Interviewer: The target is a DUF982 domain-containing protein from Mesorhizobium: MARHWFYSPVPVSCERAGMCYHVNNVERAAEELLKWTKRGPKWNYAVRICMACLADQMPTQEARKAFESAANEEGMFLTPS

The starting antibody Fv is: VH: EVQLVQSGAEVKKPGSSVKVSCKASGGSFRLYLVSWVRQAPGQGLEWMGGIYPIFDITNYAQKFQGRVTITADESTSTAYMELSSLRSEDTAVYYCARRDLGSSSPYGASWGQGTLVTVSS VL: NFMLTQPHSVSESPGKTVTISCTRSSGNIGDYSVYWYQQRPGSAPTTVIYRNDQRPSGVPDRFSGSIDSSSNSASLTISGLKTEDEADYYCQSAGSDNIIYVFGGGTKLTVL

Designer: All structures and binding effects here are computed predictions, not experimental measurements.

Interviewer: Numbering each chain sequentially, estimate whether VH L101V improves, impairs or maintains binding.

Designer: It likely maintains binding, so the starting design remains the running best. VH Leu101, in CDR-H3, rests against target His4 and Asp56, while the shorter valine only grazes target Arg3. Leucine's extra reach seems dispensable.

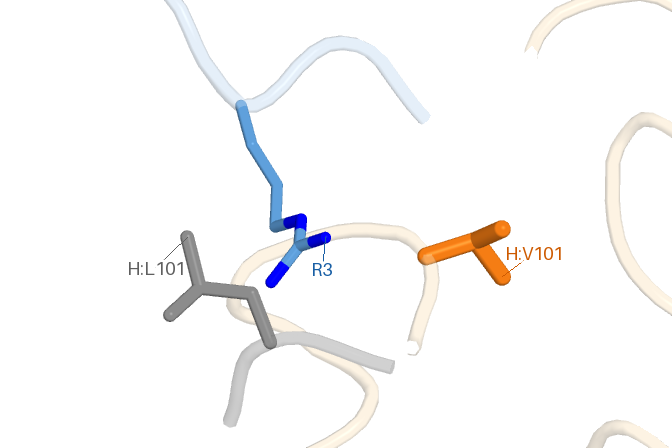
VH L101V near target Arg3, with the old binder overlaid on the new pose, old side chain gray, new orange and target blue. Each close-up shows one of several predicted models, with close polar atoms joined by dashes; some don't hold up in repeat predictions, and the text doesn't count them.

Interviewer: My colleague thinks VH R99M with VL I99L binds more poorly than the running best. Is that true?

Designer: Yes, predicted binding falls. VH Arg99 hydrogen-bonds to the target's Ala55 backbone, which methionine's side chain cannot do, while VL Ile99 has no stable contact. Losing that bond is a plausible cause, but this candidate has no reliable pose.

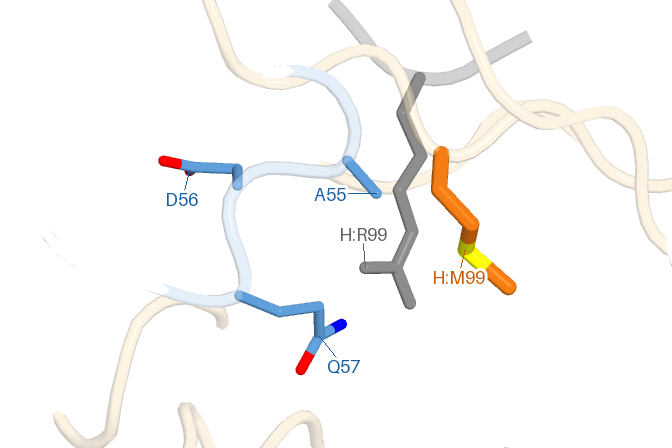
VH R99M beside target Ala55, Asp56 and Gln57.

Interviewer: Is VH R30S/F55L/D100I with VL Y101Q expected to keep, gain or lose binding?

Designer: It is likely to lose binding. In the running best, VH Arg30 forms a salt bridge with target Glu31, VH Phe55 covers target Ala30, Leu34, Val47 and Met51, and VL Tyr101 meets target Gln57. VH Asp100 has no steady partner. With the new pose uncertain, no single substitution takes the blame.

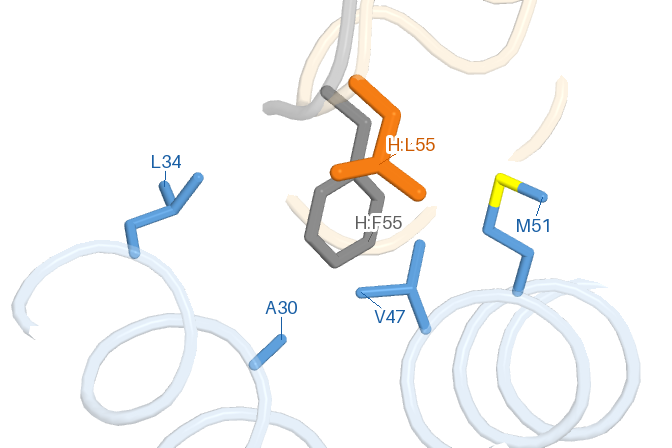
VH F55L overlaid on the earlier pose, with target Ala30, Leu34, Val47 and Met51.

Interviewer: Should I prioritize VH F29S/Y52F?

Designer: Yes, predicted binding rises, and this becomes the running best. VH position 29 has no stable contact either way. Without its hydroxyl, VH Phe52 in CDR-H2 keeps target Met51 but leaves Ala55. The pose shifts, bringing VH Phe55, Ile57 and Leu101 against target Trp43, Val47 and Leu54, respectively. That hydrophobic packing may outweigh the lost polar bonds to target Glu27 and Glu31.

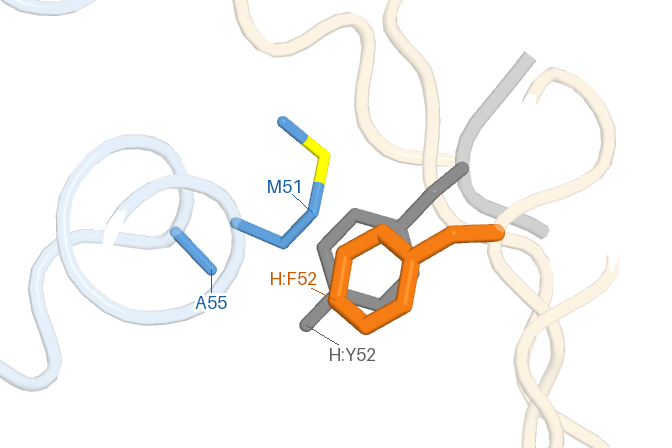
VH Y52F beside target Met51 and Ala55.

Interviewer: Could VH R99S/L101R weaken the interaction?

Designer: Yes, it likely weakens it greatly. VH Arg99 bonds to the target's Ala55 backbone, and VH Leu101 lies against target Leu54 and Ala55. Serine may be too short and arginine too polar for these roles, though no dependable pose emerges.

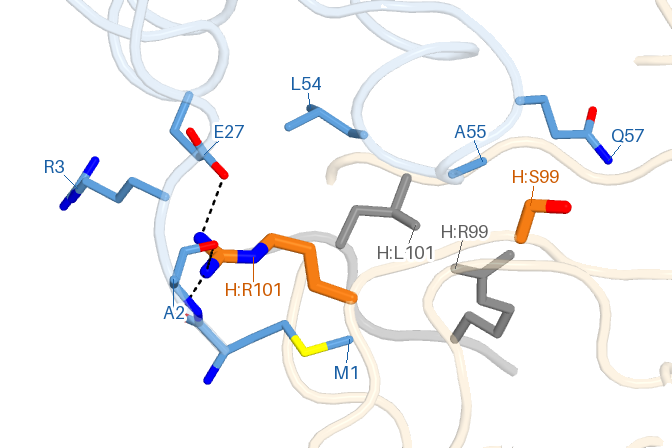
VH R99S/L101R with target Arg3, Glu27, Leu54 and Ala55.

Interviewer: Estimate the effect of VH G102S with VL I99E.

Designer: Binding likely holds, and neither is kept. VH Gly102 only skims target Arg3 and Glu27, as VL Ile99 does target Arg48. Their replacements make no lasting contact.

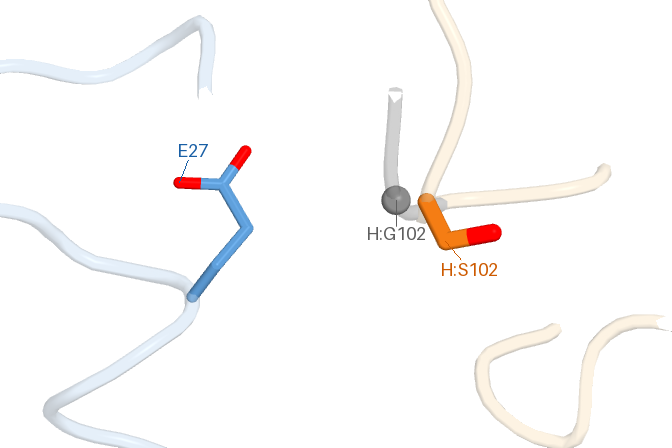
VH G102S near target Glu27.

Interviewer: Is my colleague right that VH S103I binds more poorly?

Designer: No, predicted binding is comparable, so serine stays. VH Ser103 brushes target Met1 and Arg3, and isoleucine merely brushes Met1, finding little to bury itself against.

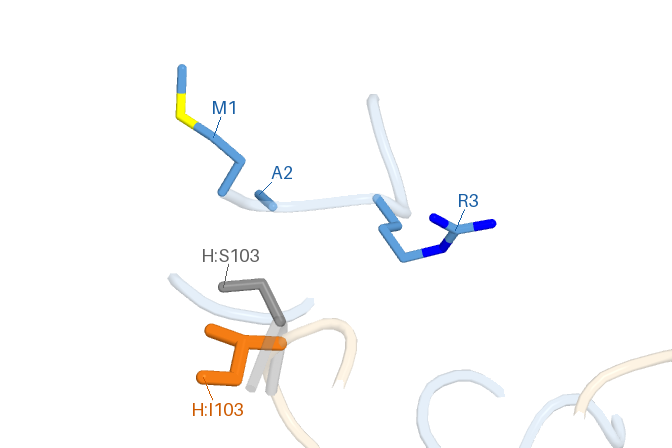
VH S103I near target Met1, Ala2 and Arg3.

Interviewer: Would VH P106D with VL S33I/N98S/Y101L keep, gain or lose binding?

Designer: It likely keeps it, leaving the running best unchanged. VL Ile33 touches target Asp56 without serine's hydrogen bonds, and VH Asp106 puts a like charge near that aspartate. VL Leu101 loses tyrosine's contact with target Gln57, while VL Ser98 gains target Ala52. The contacts don't explain why this costs so little.

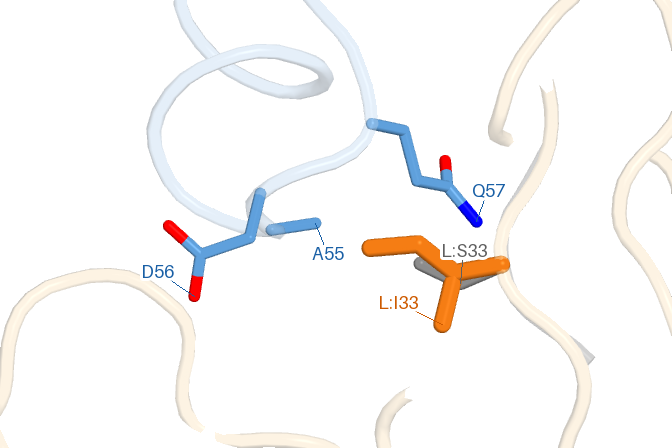
VL S33I with target Ala55, Asp56 and Gln57, the old binder overlaid on the new pose.

Interviewer: Does VH F55D/R99L deserve priority?

Designer: No, predicted binding falls. VH Phe55 sits among target Leu33, Leu34, Trp43, Val47 and Met51, whereas aspartate hardly reaches target Asn44 and Val47. VH Leu99 loses the bond to target Ala55, and the pose shifts. A charge probably suits that hydrophobic patch poorly, but either substitution could be responsible.

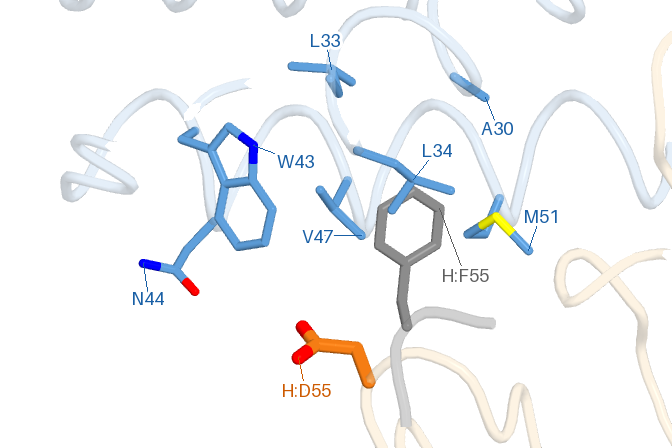
VH F55D with target Leu34, Trp43, Val47 and Met51.

Interviewer: Could VH L31H with VL R51Y weaken binding?

Designer: Unlikely; it should stay similar. Where leucine makes only glancing contacts, VH His31 hydrogen-bonds to target Glu31 and meets Met51. VL Tyr51 retains contact with target Asp56 and removes a positive charge near target Arg3. These apparent gains leave the running best in place.

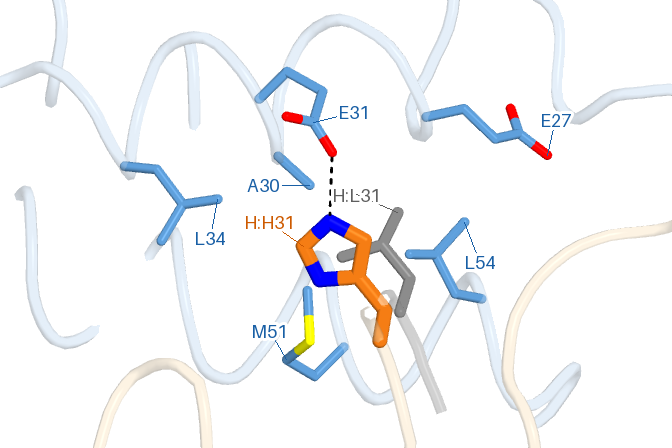
VH L31H with target Glu27, Glu31 and Met51.

Interviewer: What is your estimate for VL A94S/N98D?

Designer: It likely maintains binding and is not carried forward. In CDR-L3, VL Ser94 stays against target Gln57 but loses alanine's backbone hydrogen bond. VL position 98 trades a faint contact with target Arg48 for one with Gln57.

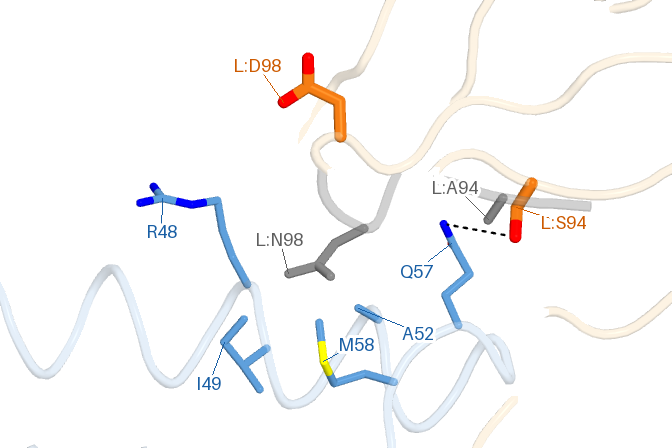
VL A94S/N98D with target Arg48, Ala52 and Gln57.

Interviewer: My colleague expects poorer binding from VH S103E. Do you agree?

Designer: No, modelled binding is comparable, and serine stays. Glutamate gives up light contacts with target Met1 and Arg3 and forms no salt bridge with that arginine.

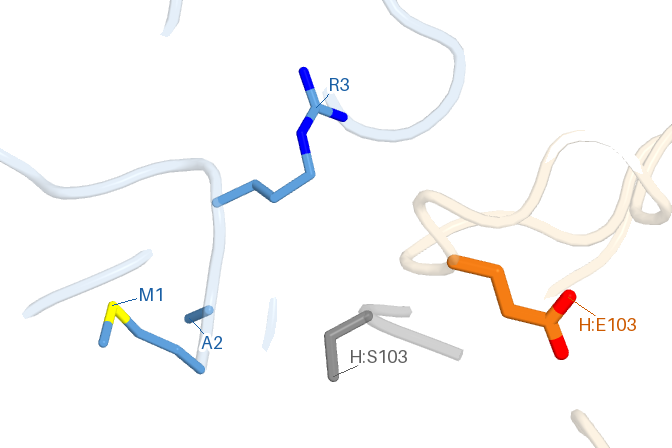
VH S103E near target Met1, Ala2 and Arg3.

Interviewer: Should VH L31D with VL Y35F/A94V/N98D keep, gain or lose binding?

Designer: It is likely to lose binding. VH Asp31 brings a negative charge near target Glu31. VL Val94 contacts target Gln57 and Met58 but lacks alanine's backbone bond, VL Phe35 settles more fully against target Asp56 and Gln57, and VL Asp98 has no steady partner. Charge repulsion may outweigh the added packing, though it isn't isolated here.

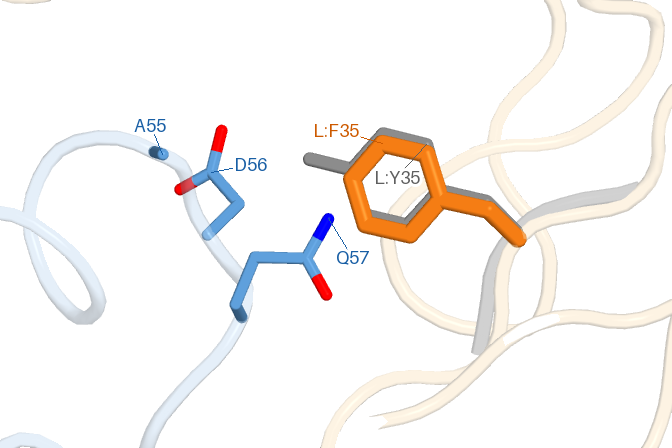
VL Y35F with target Ala55, Asp56 and Gln57, the old binder overlaid on the new pose.

Interviewer: Should I prioritize VL A94G?

Designer: Yes, predicted binding rises greatly, making this the running best. VL Ala94 rests on target Gln57 and bonds to it through the backbone. Glycine scarcely touches it, while VL Ile99 gains contact with target Met51. Removing the methyl group may let this loop settle differently, but the contacts alone don't explain so large a gain.

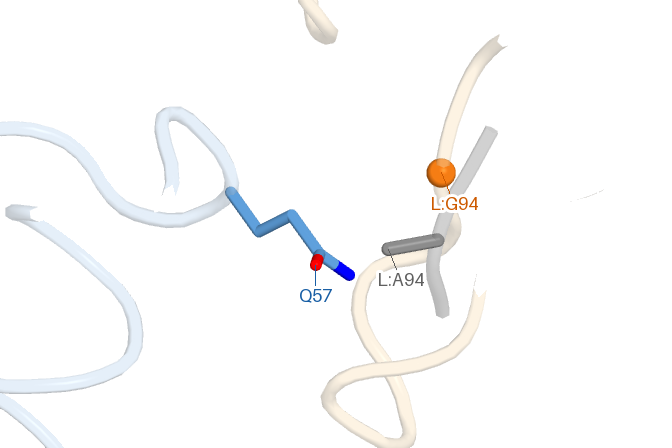
VL A94G beside target Gln57.

Interviewer: Could VH L31I/S103I/Y107G with VL G95D weaken the interaction?

Designer: Unlikely; it should strengthen it, and this becomes the running best. VH position 31 moves from target Glu27 and Leu54 to Ala30 and Met51. VH Ile103 lies against target Glu27 and Arg28, replacing serine's faint contacts, and VH Gly107 grazes target Arg3. VL Asp95 adds a backbone hydrogen bond to target Gln57. VH S103I alone was neutral earlier, so any benefit from it seems to depend on its surroundings.

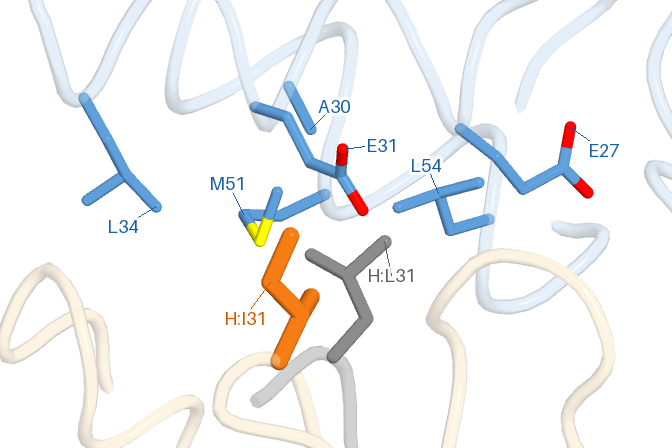
VH L31I with target Glu27, Ala30, Met51 and Leu54.

Interviewer: Estimate whether VH S105G/P106D with VL G94A/I99L improves, impairs or maintains binding.

Designer: It likely maintains binding, so the running best stands. VL Ala94 touches target Gln57 without glycine's backbone bond, while VL Leu99 leaves target Ala52 and supplies its own backbone bond to Gln57. A light contact with target Arg3 passes from VH position 105 to 106. The accompanying substitutions may compensate for restoring alanine.

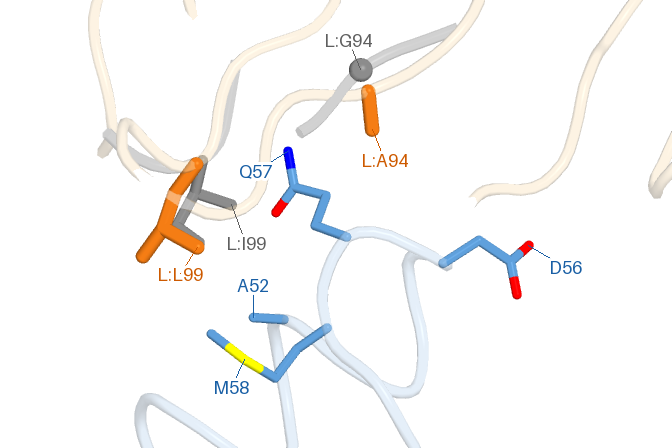
VL G94A/I99L with target Ala52, Asp56, Gln57 and Met58.

Interviewer: Which candidate is best overall?

Designer: The one carrying VH F29S/L31I/Y52F/S103I/Y107G and VL A94G/G95D. It is predicted to bind far better than the start, with moderate confidence in its interface: VH: EVQLVQSGAEVKKPGSSVKVSCKASGGSSRIYLVSWVRQAPGQGLEWMGGIFPIFDITNYAQKFQGRVTITADESTSTAYMELSSLRSEDTAVYYCARRDLGISSPGGASWGQGTLVTVSS VL: NFMLTQPHSVSESPGKTVTISCTRSSGNIGDYSVYWYQQRPGSAPTTVIYRNDQRPSGVPDRFSGSIDSSSNSASLTISGLKTEDEADYYCQSGDSDNIIYVFGGGTKLTVL

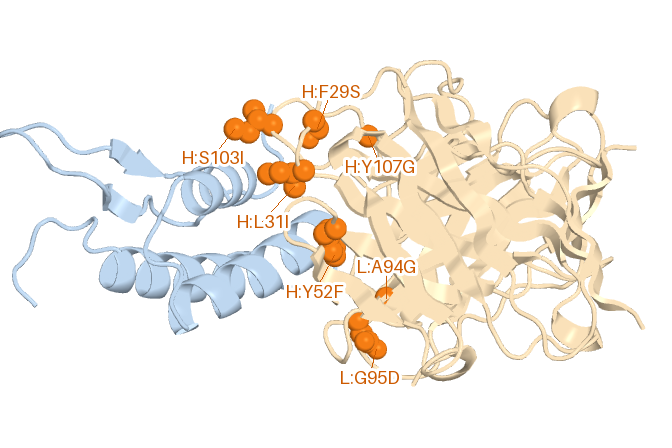
The final complex, with the target pale blue, the binder pale orange and side chains that differ from the start as orange spheres.

Interviewer: What does this target want from a binder?

Designer: The predictions favor aromatic and branched hydrophobic side chains over the target's helical patch of Ala30, Leu34, Trp43, Val47 and Met51. VH Ile31, Phe52, Ile54, Phe55 and Ile57 supply them.

At the neighboring target loop, they favor polar partners. VH Arg99 and VL Arg51 form salt bridges with target Asp56, and VL Tyr35 hydrogen-bonds to it, although tyrosine seems tolerated at VL 51. The backbones of VL Gly94 and Asp95 hold target Gln57, and glycine at VL 94 is the clearest single gain.

The predictions argue against replacing VH Arg99 or Phe55, or placing an acid at VH 31 near target Glu31, though each warning rests on candidates with several substitutions.